Biochemist: The target is a diguanylate cyclase from Shewanella hanedai: MNSSKLTAIDDFKGINESFGHSGGDKALAKLADQLKKRVTTSYLARFSGAEFCSVISSKSLTENRSLLEEFKKEVSLLTLDYKDRELRFTVTVGGAEMGDKTTVKKWLTQADAAYQEALTKGGGGLVIHDS

The starting minibinder is: SVKELFKEYLSKLNPPLLVFYRIYLRLSDEGDDDEVKEKFKAKLKEINGDNELVKFVIENVDEFFEAVKAQ

Folding the sequences together gives this model.
């Protein structure tokens, strides 16, 4: 079972405005660390600004969704100390699982569409497109 | 050929190549082919630094683009 996902820090511009770009960089580093520790991923890359993309080899659709829900909740509960200030953030997650007859291009496009849908939920969204 | 190697790895769902393909898909309508290739190479360097696979893809960017356009 293969899935592809995008994970992005909500309101990253607001974080940069409140904590400066170095504060935003700390938030990105923390998110990357959490992704590596808490979600099995075959490859992780920063995609743009506040976005990470990854490919996940997982055992099942149910297990994959459950892990992402737990991950999202864990991130929302973290606090990061930066220059004696407390920084907290949430993430939006969009992903797609590859179906038997889904082309690689369609699979990756579905992950992007799921992410865009999750953004419409006002932050902290999770959408997974099944084939 | 290098193009055929890229096509084979994409068909086998090689995770780093799939991530590079997603980067291509995001950039593919942002200019002509030369502009997109330069943005793509810059993005790969930004994300992965001096990774050997990144270097190989950048050195063979024409073949990589041919392979992903055939998808």
């Amino acid at each position: 079972m293969n899935s592809s996902k995008l994970t992005a820090i909500d309101d990253f511009k607001g974080i940069n405005e409140s904590f400066g770009h170095s504060g935003g960089d700390k938030a990105l580093a923390k998110l990357a660390d959490q992704l590596k520790k808490r979600v099995t991923t075959s490859y992780l890359a920063r995609f743009s600004g506040a976005e990470f993309c990854s490919v996940i080899s997982s055992k099942s659709l149910t297990e994959n969704r459950s892990l992402l829900e737990e991950f999202k909740k864990e991130v929302s509960l973290l606090t990061l100390d930066y220059k004696d200030r407390e920084l907290r953030f949430t993430v939006t997650v969009g992903g797609a699982e590859m179906g038997d007859k889904t082309t690689v291009k369609k699979w990756l496009t579905q992950a992007d569409a799921a992410y865009q849908e999750a953004l419409t939920k006002g932050g902290g969204g999770l959408v997974i497109h099944d084939s | 050929s290098v193009k055929e190697l890229f096509k084979e790895y994409l068909s086998k769902l090689n995770p780093p190549l799939l991530v590079f393909y997603r980067i291509y898909l995001r950039l593919s309508d942002e200019g002509d082919d030369d502009e997109v290739k330069e943005k793509f190479k810059a993005k790969l360097k930004e994300i992965n630094g001096d990774n050997e696979l990144v270097k190989f893809v950048i050195e063979n960017v024409d073949e990589f683009f041919e392979a992903v356009k055939a998808q």

Structural biologist: Every structure and binding outcome here is a computed prediction, and none is a measurement.

Biochemist: The first step is L18P/V19I, in binder helix 2. L18 rests against target V55 and W107, and V19 against target Y43. Does this make the association less stable?

Structural biologist: Yes, it is predicted to be far less stable, and no reliable bound arrangement emerges. Proline probably distorts the helix while removing leucine's hydrophobic contacts, though the two substitutions aren't separated.

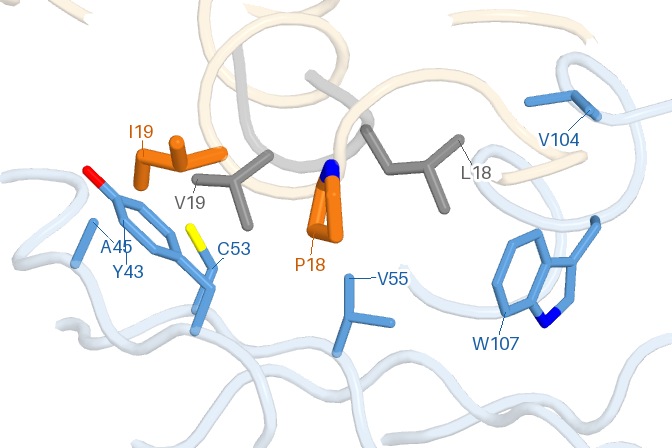
L18P/V19I overlaid on the starting pose near target Y43, V55 and W107, with old side chains gray, new ones orange and target residues blue. In every panel, a dashed line is a polar contact in that particular model; the discussion ignores those that don't recur across predictions.

Biochemist: Binder F20, in the same helix, has no lasting target contact. Is F20R likely to strengthen binding?

Structural biologist: No, it probably weakens it greatly, and the binder's placement becomes uncertain. Target contacts don't explain this. F20 may support the binder's own fold, where a charge would be hard to bury.

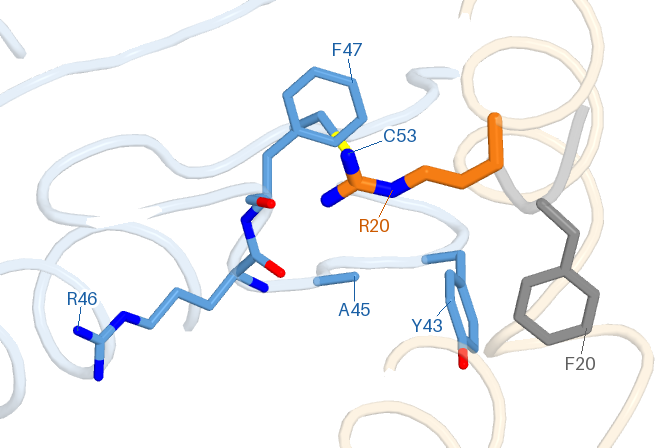
F20R overlaid on the starting pose near target Y43, R46 and F47.

Biochemist: Binder P16 and V19, early in helix 2, both touch target Y43. Does binding get worse or better with P16I/V19M?

Structural biologist: Worse, most likely, with no well-defined complex. The larger side chains may fit poorly around that tyrosine, or proline may help start the helix. The starting design remains the baseline.

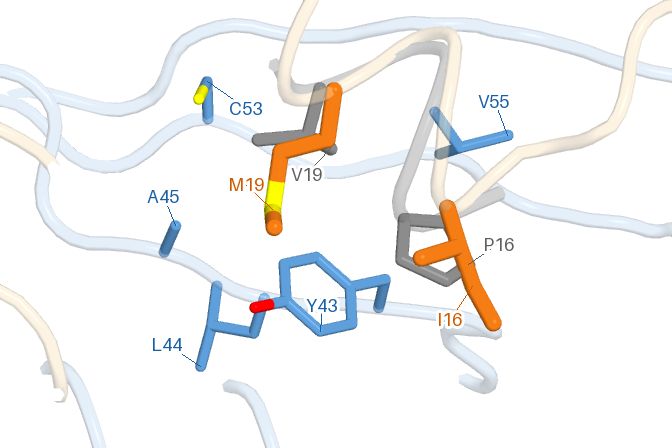
P16I/V19M overlaid on the starting pose near target Y43, A45 and V55.

Biochemist: V68, in binder helix 4, makes no consistent contact with the target. How would you characterise the impact of V68A on the bound state?

Structural biologist: The modelled bound state is stabilised, so V68A joins the baseline. Alanine makes no consistent contact either, suggesting an indirect effect, perhaps on how the binder's helices settle together.

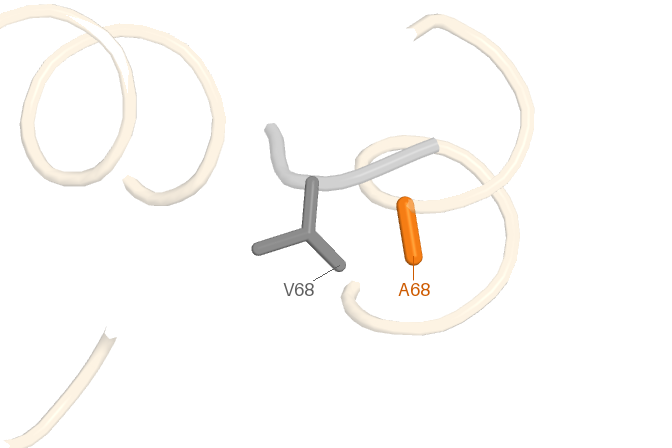
V68A, with no target residue close enough to be drawn.

Biochemist: I47, in binder helix 3, lies against target R46, F47 and S48. Tell me whether I47S gains or loses affinity.

Structural biologist: It loses a great deal of predicted affinity, and no dependable pose remains. Small, polar serine presumably cannot cover that patch as isoleucine does, at least with these neighbouring binder residues.

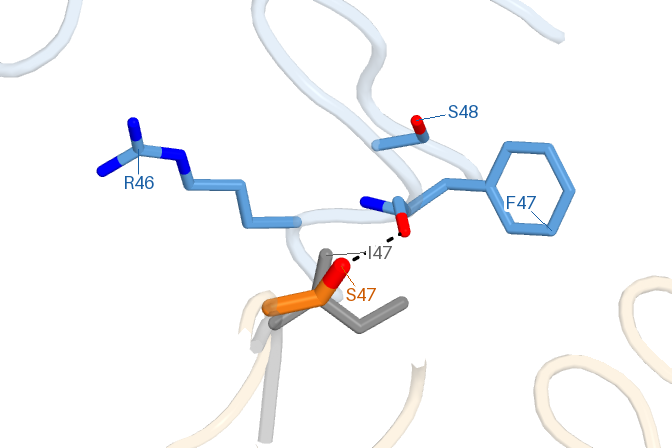
I47S beside target R46, F47 and S48.

Biochemist: Binder E8, in helix 1, has no regular target partner, while Y21, in helix 2, meets target V104, K105 and L108. Does E8S/Y21H make the association less stable?

Structural biologist: Yes, much less stable in the prediction, with no clear docking position. I suspect the smaller, more polar histidine covers that target helix poorly, but E8S could contribute.

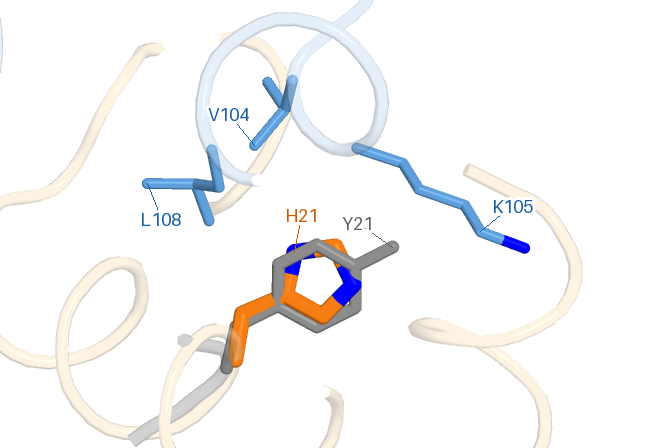
Y21H beside target V104, K105 and L108.

Biochemist: Further along helix 2, L25 touches target L108, and R26 lies against target F47 while forming salt bridges with target E51 and D112. Is L25E/R26I likely to strengthen binding?

Structural biologist: No, it probably weakens it severely, and the binder cannot be placed reliably. Removing a positive charge and adding a negative one likely suits this acidic patch badly, besides sacrificing a hydrophobic leucine.

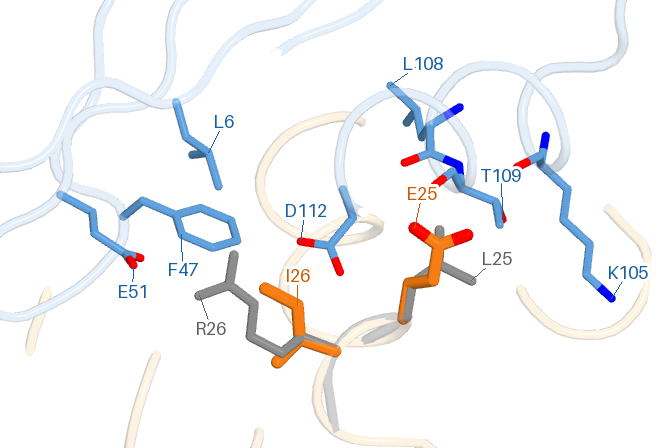
L25E/R26I overlaid on the baseline pose near target F47, E51, L108 and D112.

Biochemist: Binder Y21 covers target V104, K105 and L108. Its neighbour R22 hydrogen-bonds to target S4 and touches target L6, F47, C53 and L108. Is binding worse or better with Y21Q/R22Y?

Structural biologist: Far worse, most likely, and no convincing complex forms. Glutamine lacks an aromatic face, and tyrosine lacks arginine's charge and flexibility. Either loss could matter.

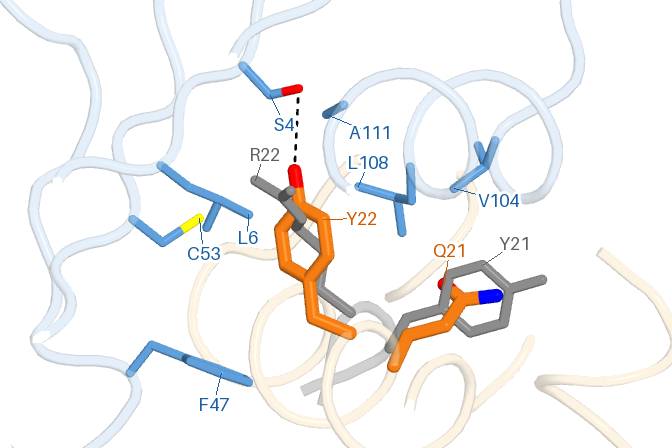
Y21Q/R22Y beside target S4, F47, V104 and L108.

Biochemist: Binder R26 meets target F47, E51 and D112, and binder I47 meets target R46, F47 and S48. What does R26Q/I47V do to the bound state?

Structural biologist: It is predicted to be strongly destabilised, leaving the pose unresolved. Neutral glutamine cannot keep the salt bridges, a plausible cause, although shortening the isoleucine may also cost packing.

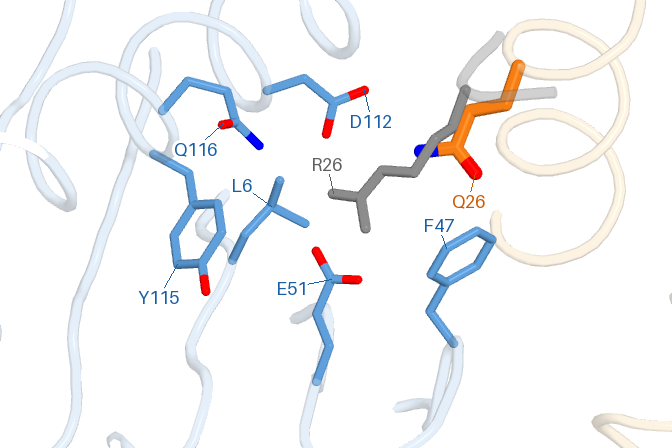
R26Q beside target F47, E51 and D112.

Biochemist: In binder helix 3, K43 only grazes target F47 and S48, while I47 sits against both and target R46. Does K43R/I47S gain or lose affinity?

Structural biologist: It gains a great deal of predicted affinity, and both substitutions enter the baseline. R43 now rests on target S48, and S47 keeps contact with target R46. Binder L18 and V19 also pick up contacts with target V55 and A45, respectively.

I47S alone is very unfavourable on the same background, so K43R makes the difference when serine is present. Perhaps arginine takes over part of the patch that serine vacates. Without K43R alone, I can't say whether serine helps.

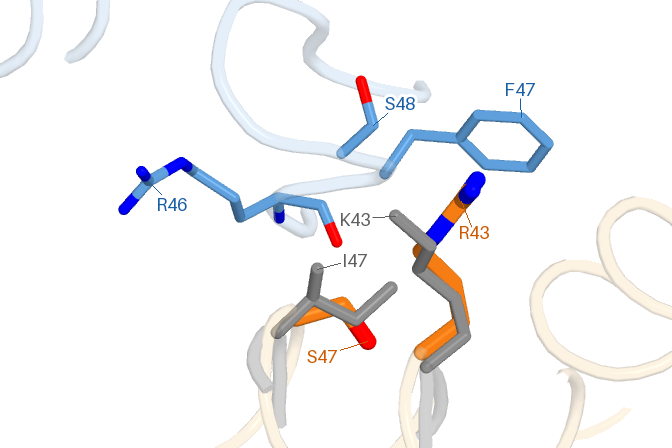
K43R/I47S beside target R46, F47 and S48.

Biochemist: Binder R22 now hydrogen-bonds to target S4, touches target L6, F47 and L108, and forms a salt bridge with target D112. Does R22H make the association less stable?

Structural biologist: Yes, the computed association is far less stable. Histidine keeps those hydrophobic partners and hydrogen-bonds to D112, but the S4 bond and the salt bridge disappear, as does binder V19's contact with target A45. The site seems to need arginine's reach and charge, which a short, mostly neutral histidine lacks.

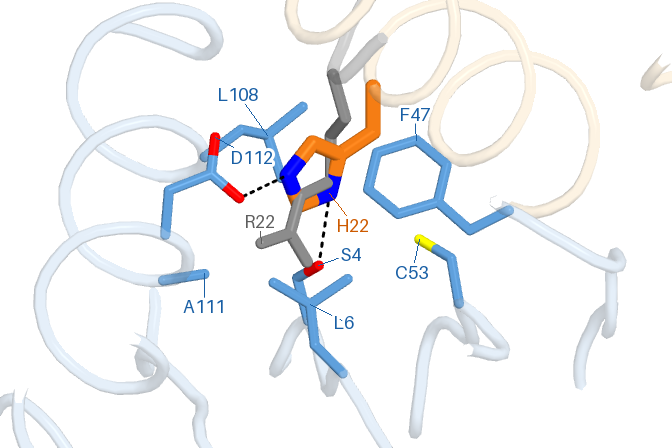
R22H beside target S4, L6, F47, L108 and D112.

Biochemist: Binder Y21 still lies against target V104, K105 and L108. Is Y21F likely to strengthen binding?

Structural biologist: No, it probably weakens it greatly. Phenylalanine keeps the same partners, and binder R22 even adds target C53, so the contacts don't explain the drop. The missing hydroxyl apparently matters, perhaps because a polar tip suits a partly exposed ring.

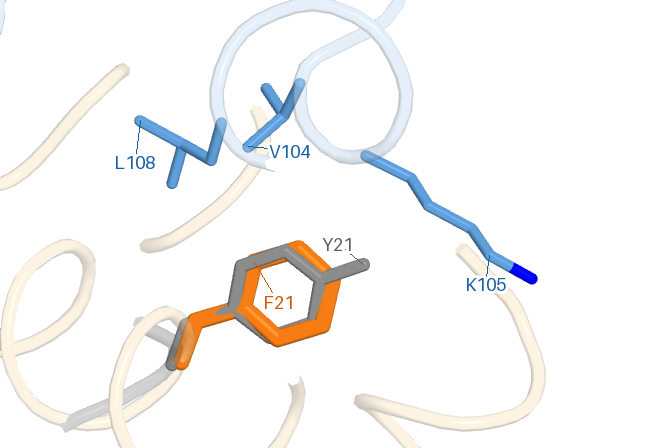
Y21F beside target V104, K105 and L108.

Biochemist: L44, in binder helix 3, has no persistent target contact. Does binding get worse or better with L44V?

Structural biologist: Most likely neither, so the baseline keeps leucine. Valine doesn't engage the target either, and the binder seems to tolerate a smaller hydrophobic residue here.

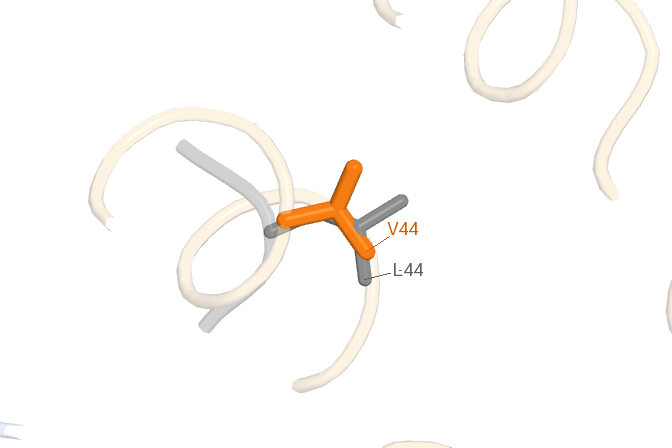
L44V, with no target residue near enough to show.

Biochemist: Binder V19 touches target Y43, A45 and C53, while R22 reaches target S4, L6, F47, L108 and D112. How does V19I/R22H affect the bound state?

Structural biologist: The modelled bound state is heavily destabilised. Isoleucine adds a contact with target V55, but histidine again loses the S4 hydrogen bond and D112 salt bridge. R22H is very unfavourable by itself, so this shows only that V19I doesn't rescue it.

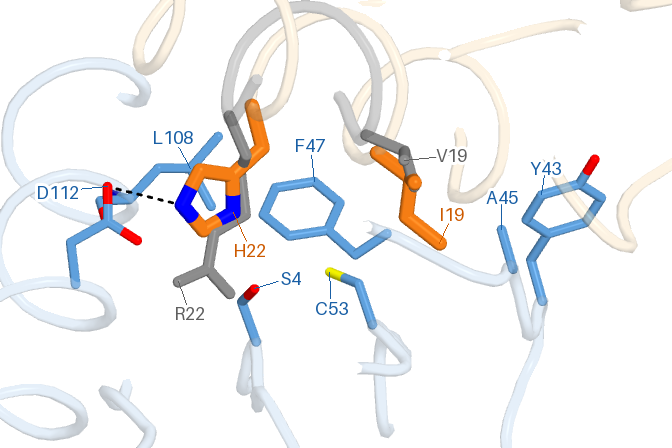
V19I/R22H beside target S4, Y43, A45, C53 and D112.

Biochemist: S11, in binder helix 1, has no sustained target contact, whereas R22 links target S4 and D112. Tell me whether S11L/R22H gains or loses affinity.

Structural biologist: Predicted affinity falls sharply. L11 finds no target partner, and H22 has the same shortcomings. Nearby packing shifts too: binder L18 trades target V55 for V104, and binder V19 trades target A45 and C53 for F47. Losing arginine is probably enough to explain the decline.

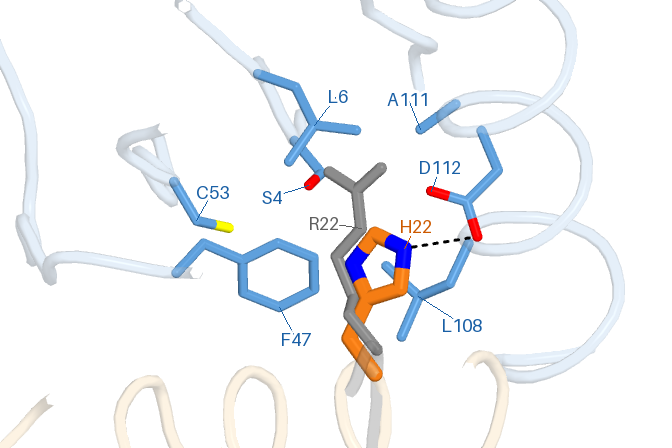
R22H among target S4, F47, C53 and D112.

Biochemist: Binder L13, in the loop before helix 2, touches target N2 and M98, and L18 meets target V55 and W107. Does L13A/L18N make the association less stable?

Structural biologist: Yes, it is expected to be much less stable, with no trustworthy pose. Alanine shortens the loop's reach, and asparagine brings a polar amide to a hydrophobic patch. Both may contribute.

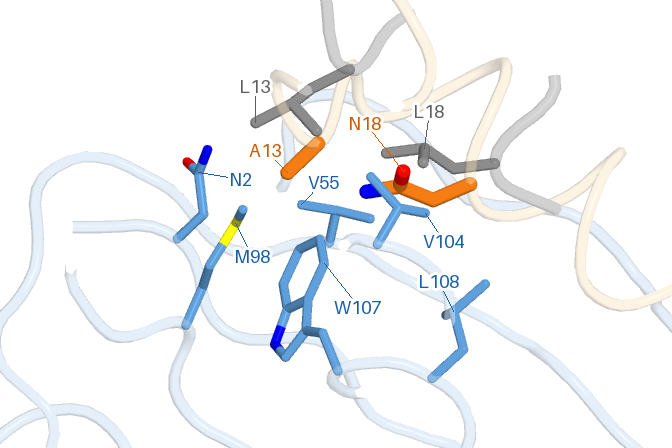
L13A/L18N beside target N2, V55, M98 and W107.

Biochemist: Which design comes out best overall?

Structural biologist: The one carrying K43R/I47S/V68A. It is predicted to bind far better than the start, with a confidently modelled interface: SVKELFKEYLSKLNPPLLVFYRIYLRLSDEGDDDEVKEKFKARLKESNGDNELVKFVIENVDEFFEAAKAQ

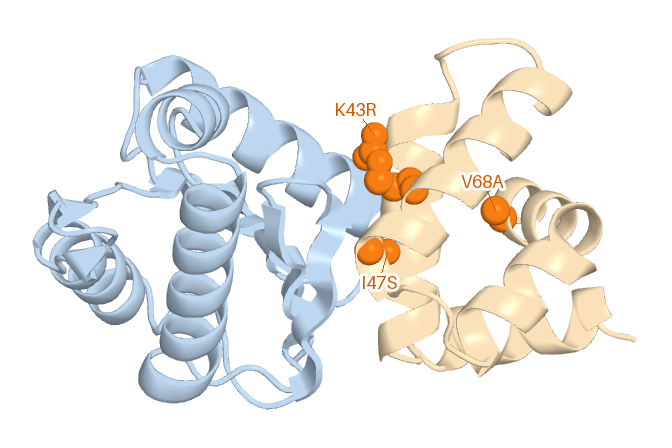
The final complex, with the target pale blue, the binder pale orange and the K43R/I47S/V68A side chains as orange spheres.

Biochemist: What does this target want from a binder?

Structural biologist: The predictions favour an interface carried by binder helix 2. Its beginning is nonpolar: P15, P16, L18 and V19 cover target Y43, A45, C53, V55 and W107, with loop residue L13 alongside. Binder I23 and L25 add hydrophobic contacts with target F47 and L108. Position 21 prefers tyrosine, even over phenylalanine, against target V104, K105 and L108.

Long, positive side chains are favoured at binder 22 and 26, reaching target S4, E51 and D112. The evidence is firmer for R22, since R26 changes only alongside other residues. In helix 3, serine at 47 is favoured only together with arginine at 43, and away from the interface, alanine is preferred to valine at 68.

The predictions argue against proline or polar residues at binder 18, arginine at 20, histidine at 22, and making positions 25 and 26 more negative beside the target's acidic patch.